# Side-chain preferences of a minibinder against an Actinosynnema deaminase

The surface that the binder covers on this Actinosynnema deaminase is formed by a long, glycine-rich loop, one face of a helix, the start of another helix and a short stretch of strand. The binder is a helical protein of 63 residues. All structures and changes in binding described here come from computation, not experiment.

Target sequence: MRKLIFGMNVSVDGYVAAPGGDLGWSSPSDELFEWWLEREQAVELFLYGRGLWEAMSAHWPTADQLPGANAAEVAFARNWRETPKVVFTSSAIDVDWNTRVVSGDAVDEIARLRDGDGGPMRVGGARLGGAAVRAGLVDEYEIVTHPVLVGGGAPFFPALDGRVGLELVETRTFPGGVVLTRYGRR

Starting binder sequence: MFSEEQKKIVEKNLEAYEKWSKKNPGKRNPLFYYLFTQLFIVFDSDFDVKETLEIFEEFKEKV

The predicted pose of the binder on its target:
């Protein structure tokens, strides 16, 4: 069994983007940014949609070569190139950096991977993560709450058919009143 | 090619980058990559990655 992790920056009122697609309210402190990098380094398999994979691959393969890259960014770039990845897309794309493409049902493949052997997996992105949540496949939630009410926008959690019981695993504060809550399955 | 809605979303997020840069003159702005990838974390395949990156890079050179 591989643990499936889903987490994002969220407003107090439960949104990952404010109205108009505004993401600026979630700007990270250095401490929070480093925490995100550490969490990504603990992952043994990344699960991406096409857009997120393309965006990550536009930056991370060479991020350690950029002027002013700090030690954390250098370590993340190396880790990202090396860590196995699955990209879910029906598009014909060329991939690199330890990546394979799956063109079938993403939820079915995530379920298959979750039942297999290995260390933790992370689903990246609200759409793919939301599909995993609806299917009951997420084992751990990493919710980084920023101290803002944004009044609408893109919700973190999809609509669900019923309650899902969770167990608090960790809480932690970061500069600026930002709070991590990690929840596991009950 | 971006829709008008997509352009507004990108431009809205570039405002945060500019605001940070103005408050922190001469410092490396950590928000470039962060905001760029957050668009795809939230909106995934709604954006063309190459076109979005070009807009972000052109804007970054102004600040």

Each design carries one mutation and is compared with the reference, the best binder up to that point. The starting binder is the first reference.

## 1. S21H

Binder S21, in the first helix, has no stable contact with the target. Histidine here is predicted to be tolerated, and the reference is unchanged. The new ring also stays clear of the target, which probably explains the indifference. Elsewhere, binder Y34 trades a hydrogen bond to target N9 for contact with target S27, and binder F43 gains a backbone hydrogen bond to target R127.

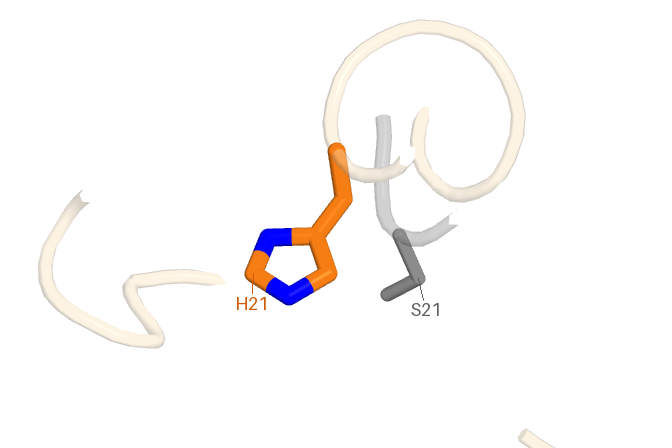
S21H, with no target residue near enough to draw; in all close-ups the old side chain is gray, the new one orange and target residues blue. The close-ups each come from a single predicted structure, whose polar contacts are dashed; the description keeps to bonds found in a majority of the models.

## 2. D44S

Binder D44, in the loop after the second helix, hydrogen bonds to the backbone of target G51 and L52. Shortening it to serine is predicted to be severely damaging, and the mutation is dropped. The variant cannot be placed reliably on the target. G51 and L52 lie in the first turn of a helix, where free backbone NH groups suit a carboxylate, and a short, neutral serine is probably a poor substitute.

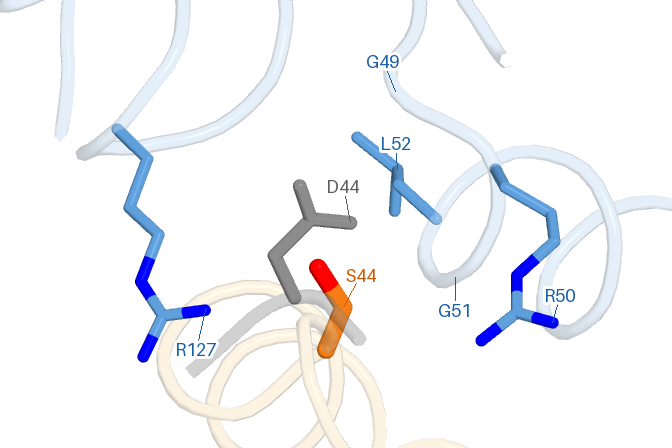
D44S, laid onto the earlier design's pose, with target G49, R50, G51, L52 and R127.

## 3. K12E

In the binder's first helix, K12 rests against target D22. The predicted effect of glutamate is strongly negative, so lysine stays. No dependable binding mode emerges. The mutation puts one carboxylate beside another, making repulsion a likely cause.

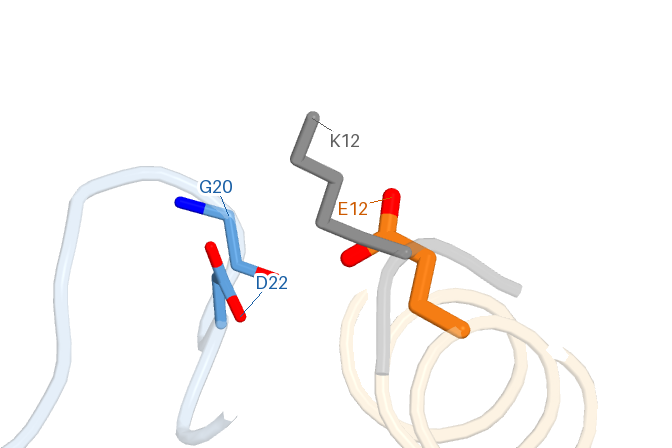
K12E beside target G20 and D22.

## 4. S45F

The binder loop residue S45 hydrogen bonds to the backbone of target G51. With phenylalanine in its place, the design is predicted to bind much worse and is discarded. F45 only grazes target R127, and a new contact between binder F43 and target L23 does not compensate. The hydrogen bond is gone, but the larger problem may be fitting a bulky ring into this polar corner.

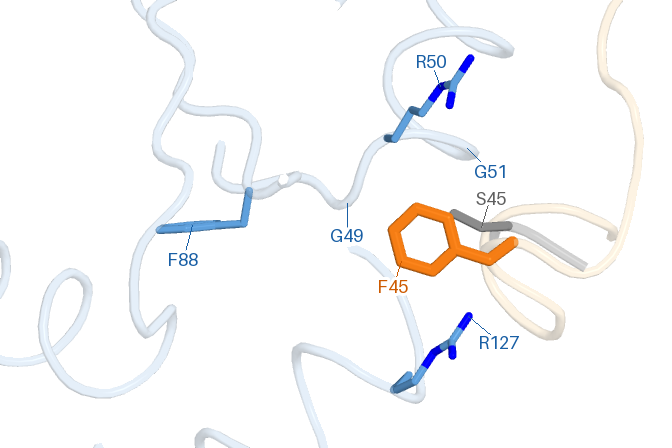
S45F with target G49, R50, G51, F88 and R127.

## 5. L39E

Binder L39, in the second helix, lies against L23 of the target's long loop. Glutamate is predicted to be highly damaging and is not kept. The position of the binder becomes uncertain. Exchanging a leucine pair for a charge against a hydrocarbon would be expected to cost both packing and hydration.

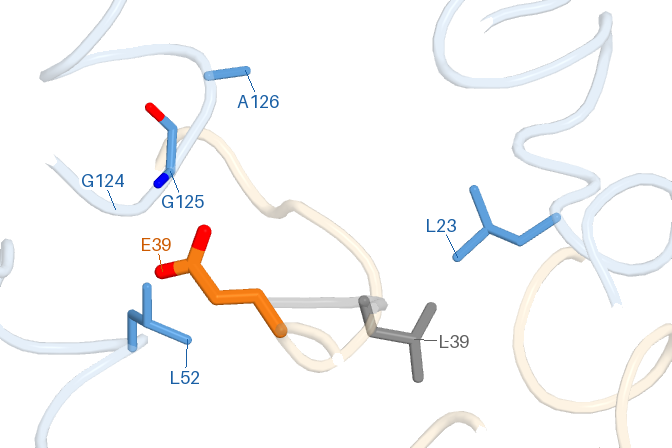
L39E, laid onto the earlier design's pose, with target L23, L52 and G124 to A126.

## 6. R28H

Binder R28, near the start of the second helix, forms a salt bridge with target E73. The histidine variant is predicted to bind far worse, leaving the reference as it is. The modelled complex is too uncertain to assign contacts. Histidine is shorter than arginine and mostly uncharged, so it plausibly cannot maintain the pairing.

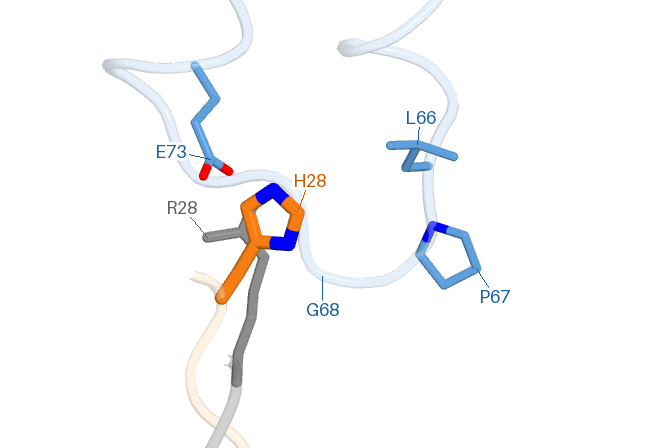
R28H with target L66, P67, G68 and E73.

## 7. I41M

Binder I41, late in the second helix, contacts target M8 and L52, and its backbone hydrogen bonds to that of target A126. Methionine is predicted to be advantageous, and this design becomes the reference.

M41 keeps these interactions and also reaches target G125. Nearby, binder V42 meets target A17 and binder F43 forms a backbone hydrogen bond to target R127. Farther away, binder L31 touches target P28, while binder Y34 loses its bond to the backbone of target S26. A longer, unbranched and flexible side chain probably fills the pocket better than isoleucine does.

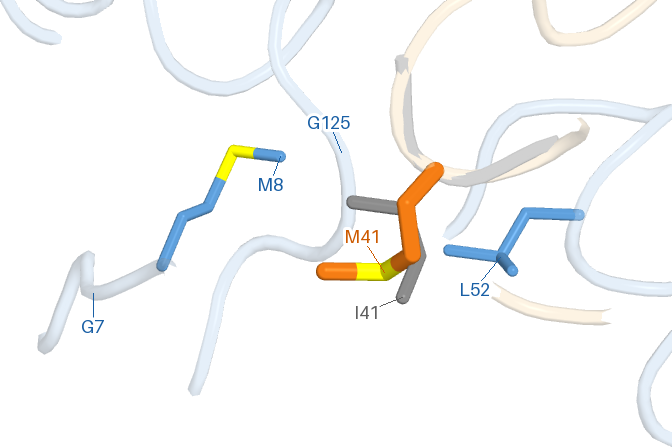
I41M with target G7, M8, L52 and G125.

## 8. T37I

Binder T37, in the second helix, only brushes target L52 and M56. Isoleucine makes essentially no predicted difference and is not carried forward. It sits against target A55 and M56, while binder L31 loses contact with target P28. The nonpolar side chain suits its neighbours, but any gain may be small or offset by that loss.

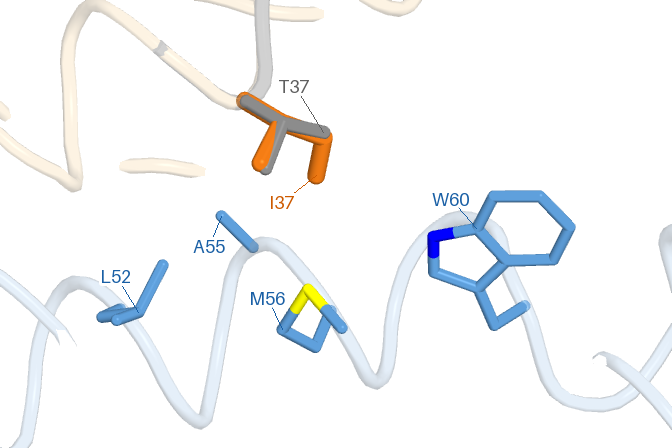
T37I with target L52, A55, M56 and W60.

## 9. M41W

Tryptophan replaces binder M41, which touches target M8, L52 and G125. The predicted effect is negative, and methionine is retained. W41 preserves those contacts and the backbone bond to target A126, and adds target G124, so the contacts alone do not explain the decline. A large, rigid ring may strain a pocket to which methionine can adapt.

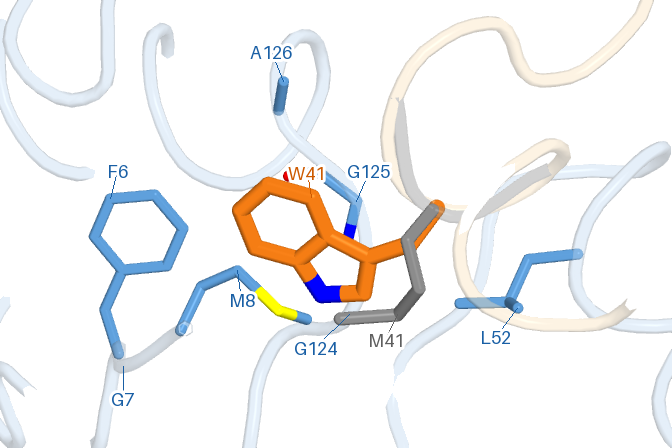
M41W with target F6 to M8, L52 and G124 to A126.

## 10. F40E

Binder F40, in the second helix, covers G51, L52 and A55 on the target helix. Mutation to glutamate is predicted to be very damaging and is rejected. No well-defined complex results. The small glycine and alanine leave a shallow nonpolar surface suited to an aromatic ring, and a carboxylate would probably find little there to replace its water.

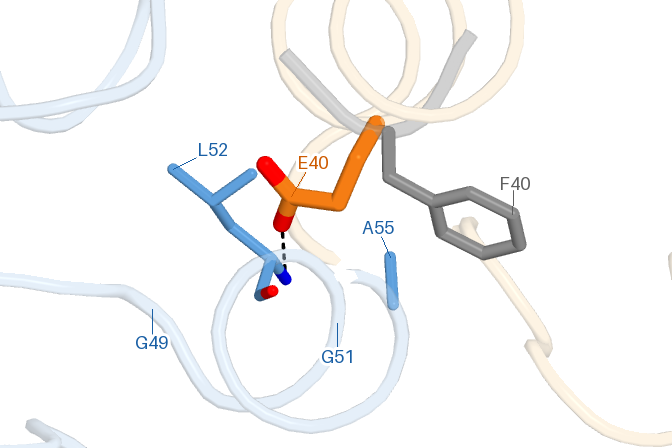
F40E with target G49, G51, L52 and A55.

## 11. D44P

In the reference, binder D44 touches target G49 as well as bonding to the backbone of target G51 and L52. The proline variant is predicted to bind worse, so aspartate remains.

P44 leans on target R127 and makes neither hydrogen bond. Binder Y34 gains hydrogen bonds with target S26, while contacts with target P28 and F33 are lost. Together with D44S, this suggests that the carboxylate matters at the helix end. The contacts do not show why proline fares less badly than serine.

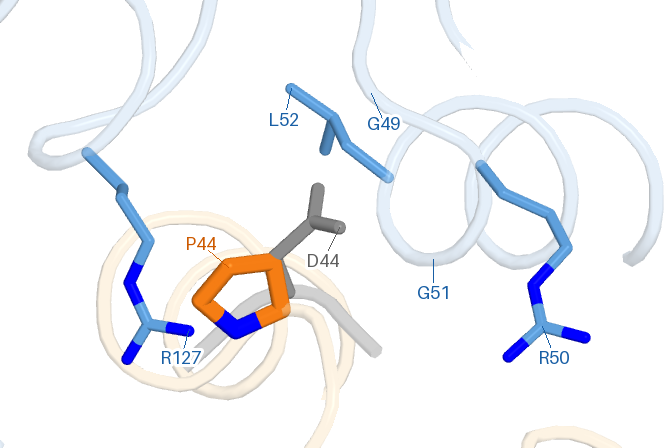
D44P with target G49, R50, G51, L52 and R127.

## 12. W20L

Binder W20, in the first helix, makes no persistent target contact. The predicted effect of leucine is positive, and the design, which also carries I41M, becomes the reference.

L20 settles against target G24. Binder Y34 now lies against target S26 and hydrogen bonds to both its side chain and backbone, giving up its bond to target N9. Binder P30 and L31 lose their contacts with target F33 and P28, respectively. The smaller side chain may let the binder sit more snugly on the long loop. The S26 bonds alone are unlikely to be the explanation, since they also appear with D44P.

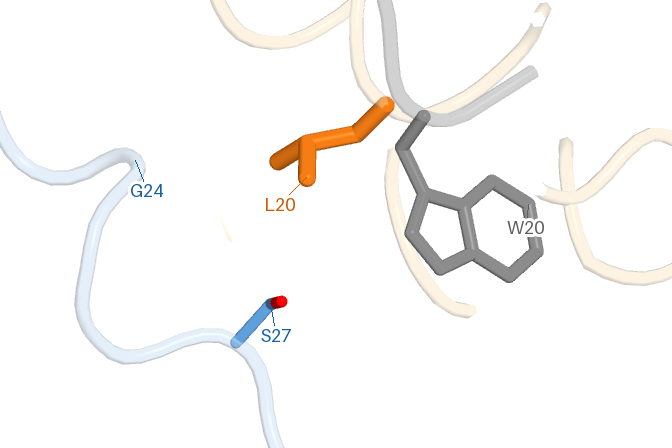
W20L with target G24 and S27.

## 13. Y33L

Binder Y33, in the second helix, rests on target H59. Leucine is predicted to be tolerated but offers no gain, so tyrosine stays. L33 contacts the same histidine, suggesting that nonpolar bulk is enough here without an aromatic ring or hydroxyl.

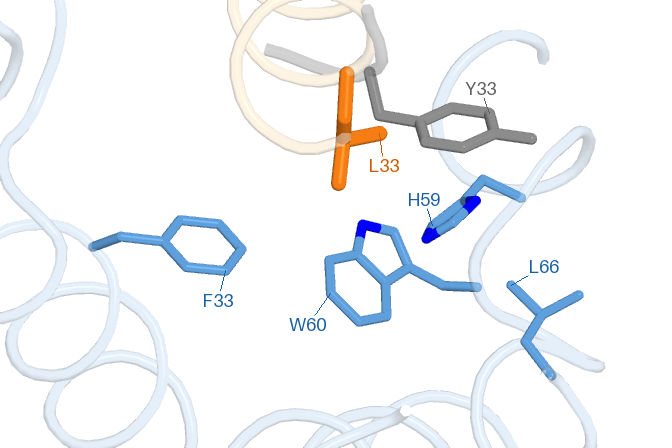
Y33L with target F33, H59, W60 and L66.

## 14. S45D

Aspartate replaces binder S45, whose hydrogen bond is to the backbone of target G51. Predicted binding is about the same, and serine is kept. D45 makes only glancing contact with target R50, G51 and R127. The hydrogen bond therefore seems dispensable, at least for a small acidic residue near these arginines, which points to bulk or hydrophobicity as the problem with S45F.

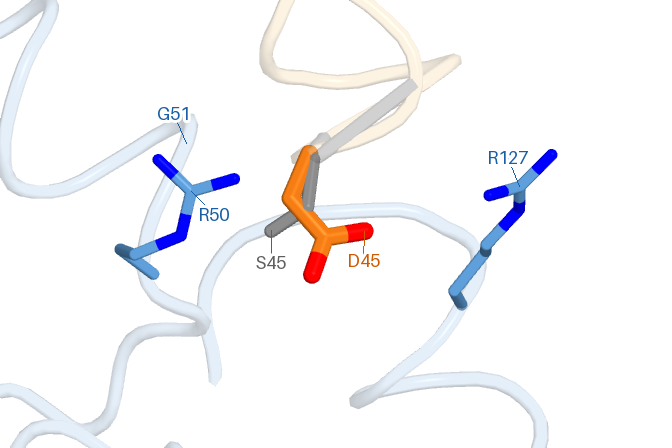
S45D with target R50, G51 and R127.

## 15. L39R

Binder L39, still in contact with target L23, is changed to arginine. This design is predicted to bind much worse and is set aside. As with glutamate, no convincing placement is found. Since charges of both signs are unfavorable, the site most likely needs a nonpolar side chain.

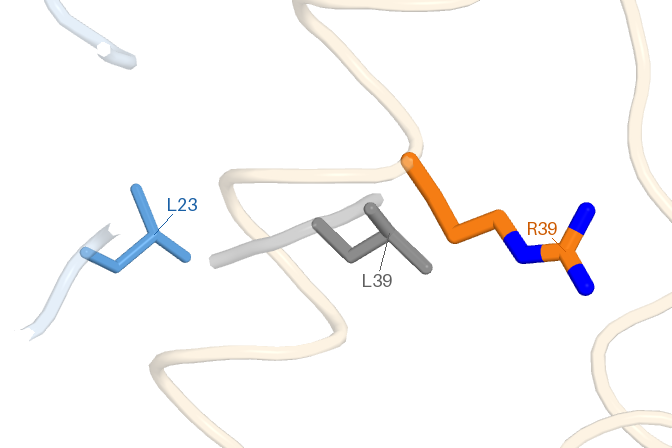
L39R beside target L23.

## 16. E15K

Binder E15, in the first helix, has no lasting contact with the target. The predicted effect of lysine is neutral, and the reference stands. K15 does not engage the target either, so the charge reversal probably lies too far from the interface to matter.

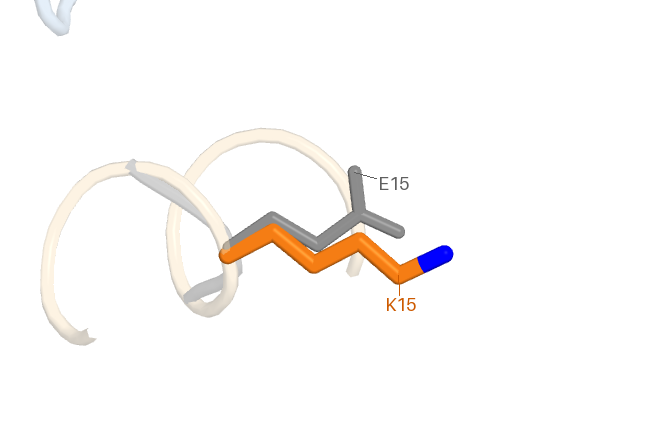
E15K, with no target residue near enough to draw.

## 17. K12I

Isoleucine replaces binder K12 next to target D22. The mutation is predicted to be tolerated, without improvement, and is not adopted. I12 keeps the contact with D22. A positive charge thus appears unnecessary, and the predicted harm from K12E more likely comes from adding a negative one.

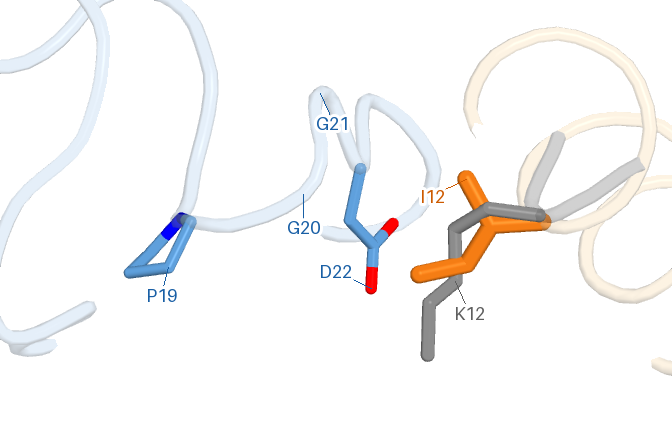
K12I with target P19, G20, G21 and D22.

## The resulting binder

The best binder overall is design 12, which carries W20L and I41M. It is predicted to bind far better than the starting binder, and its interface is modelled with confidence.

Final binder sequence: MFSEEQKKIVEKNLEAYEKLSKKNPGKRNPLFYYLFTQLFMVFDSDFDVKETLEIFEEFKEKV

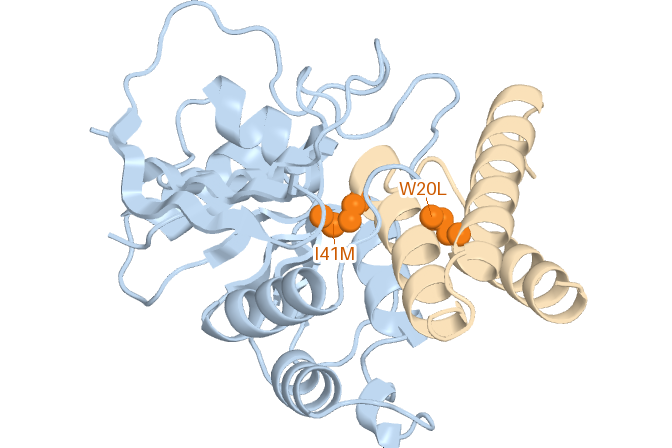
The final complex, with the target pale blue, the binder pale orange and side chains that differ from the start as orange spheres.

## What the predictions favor

The predictions favor a nonpolar center on the binder's second helix: L39 against target L23, F40 over target G51, L52 and A55, and M41 between target M8, L52 and G125. At position 41, flexible methionine is preferred to both isoleucine and tryptophan. In the first helix, leucine at 20 is preferred to tryptophan and meets target G24.

Beside this center, the predictions favor aspartate at binder position 44, bonded to the backbone of target G51 and L52. Arginine is preferred to histidine at binder position 28, although its salt bridge to target E73 does not appear in the final model. Binder N13, Y34 and D46 make polar contacts with the target's long loop or R127, but their importance is untested.

There is latitude at binder positions 15 and 21, which are off the interface. Position 12 accepts lysine or isoleucine, 33 tyrosine or leucine, 37 threonine or isoleucine, and 45 serine or aspartate. The predictions argue against either charge at 39, an acid at 12 or 40, a bulky aromatic at 41 or 45, and loss of the carboxylate at 44.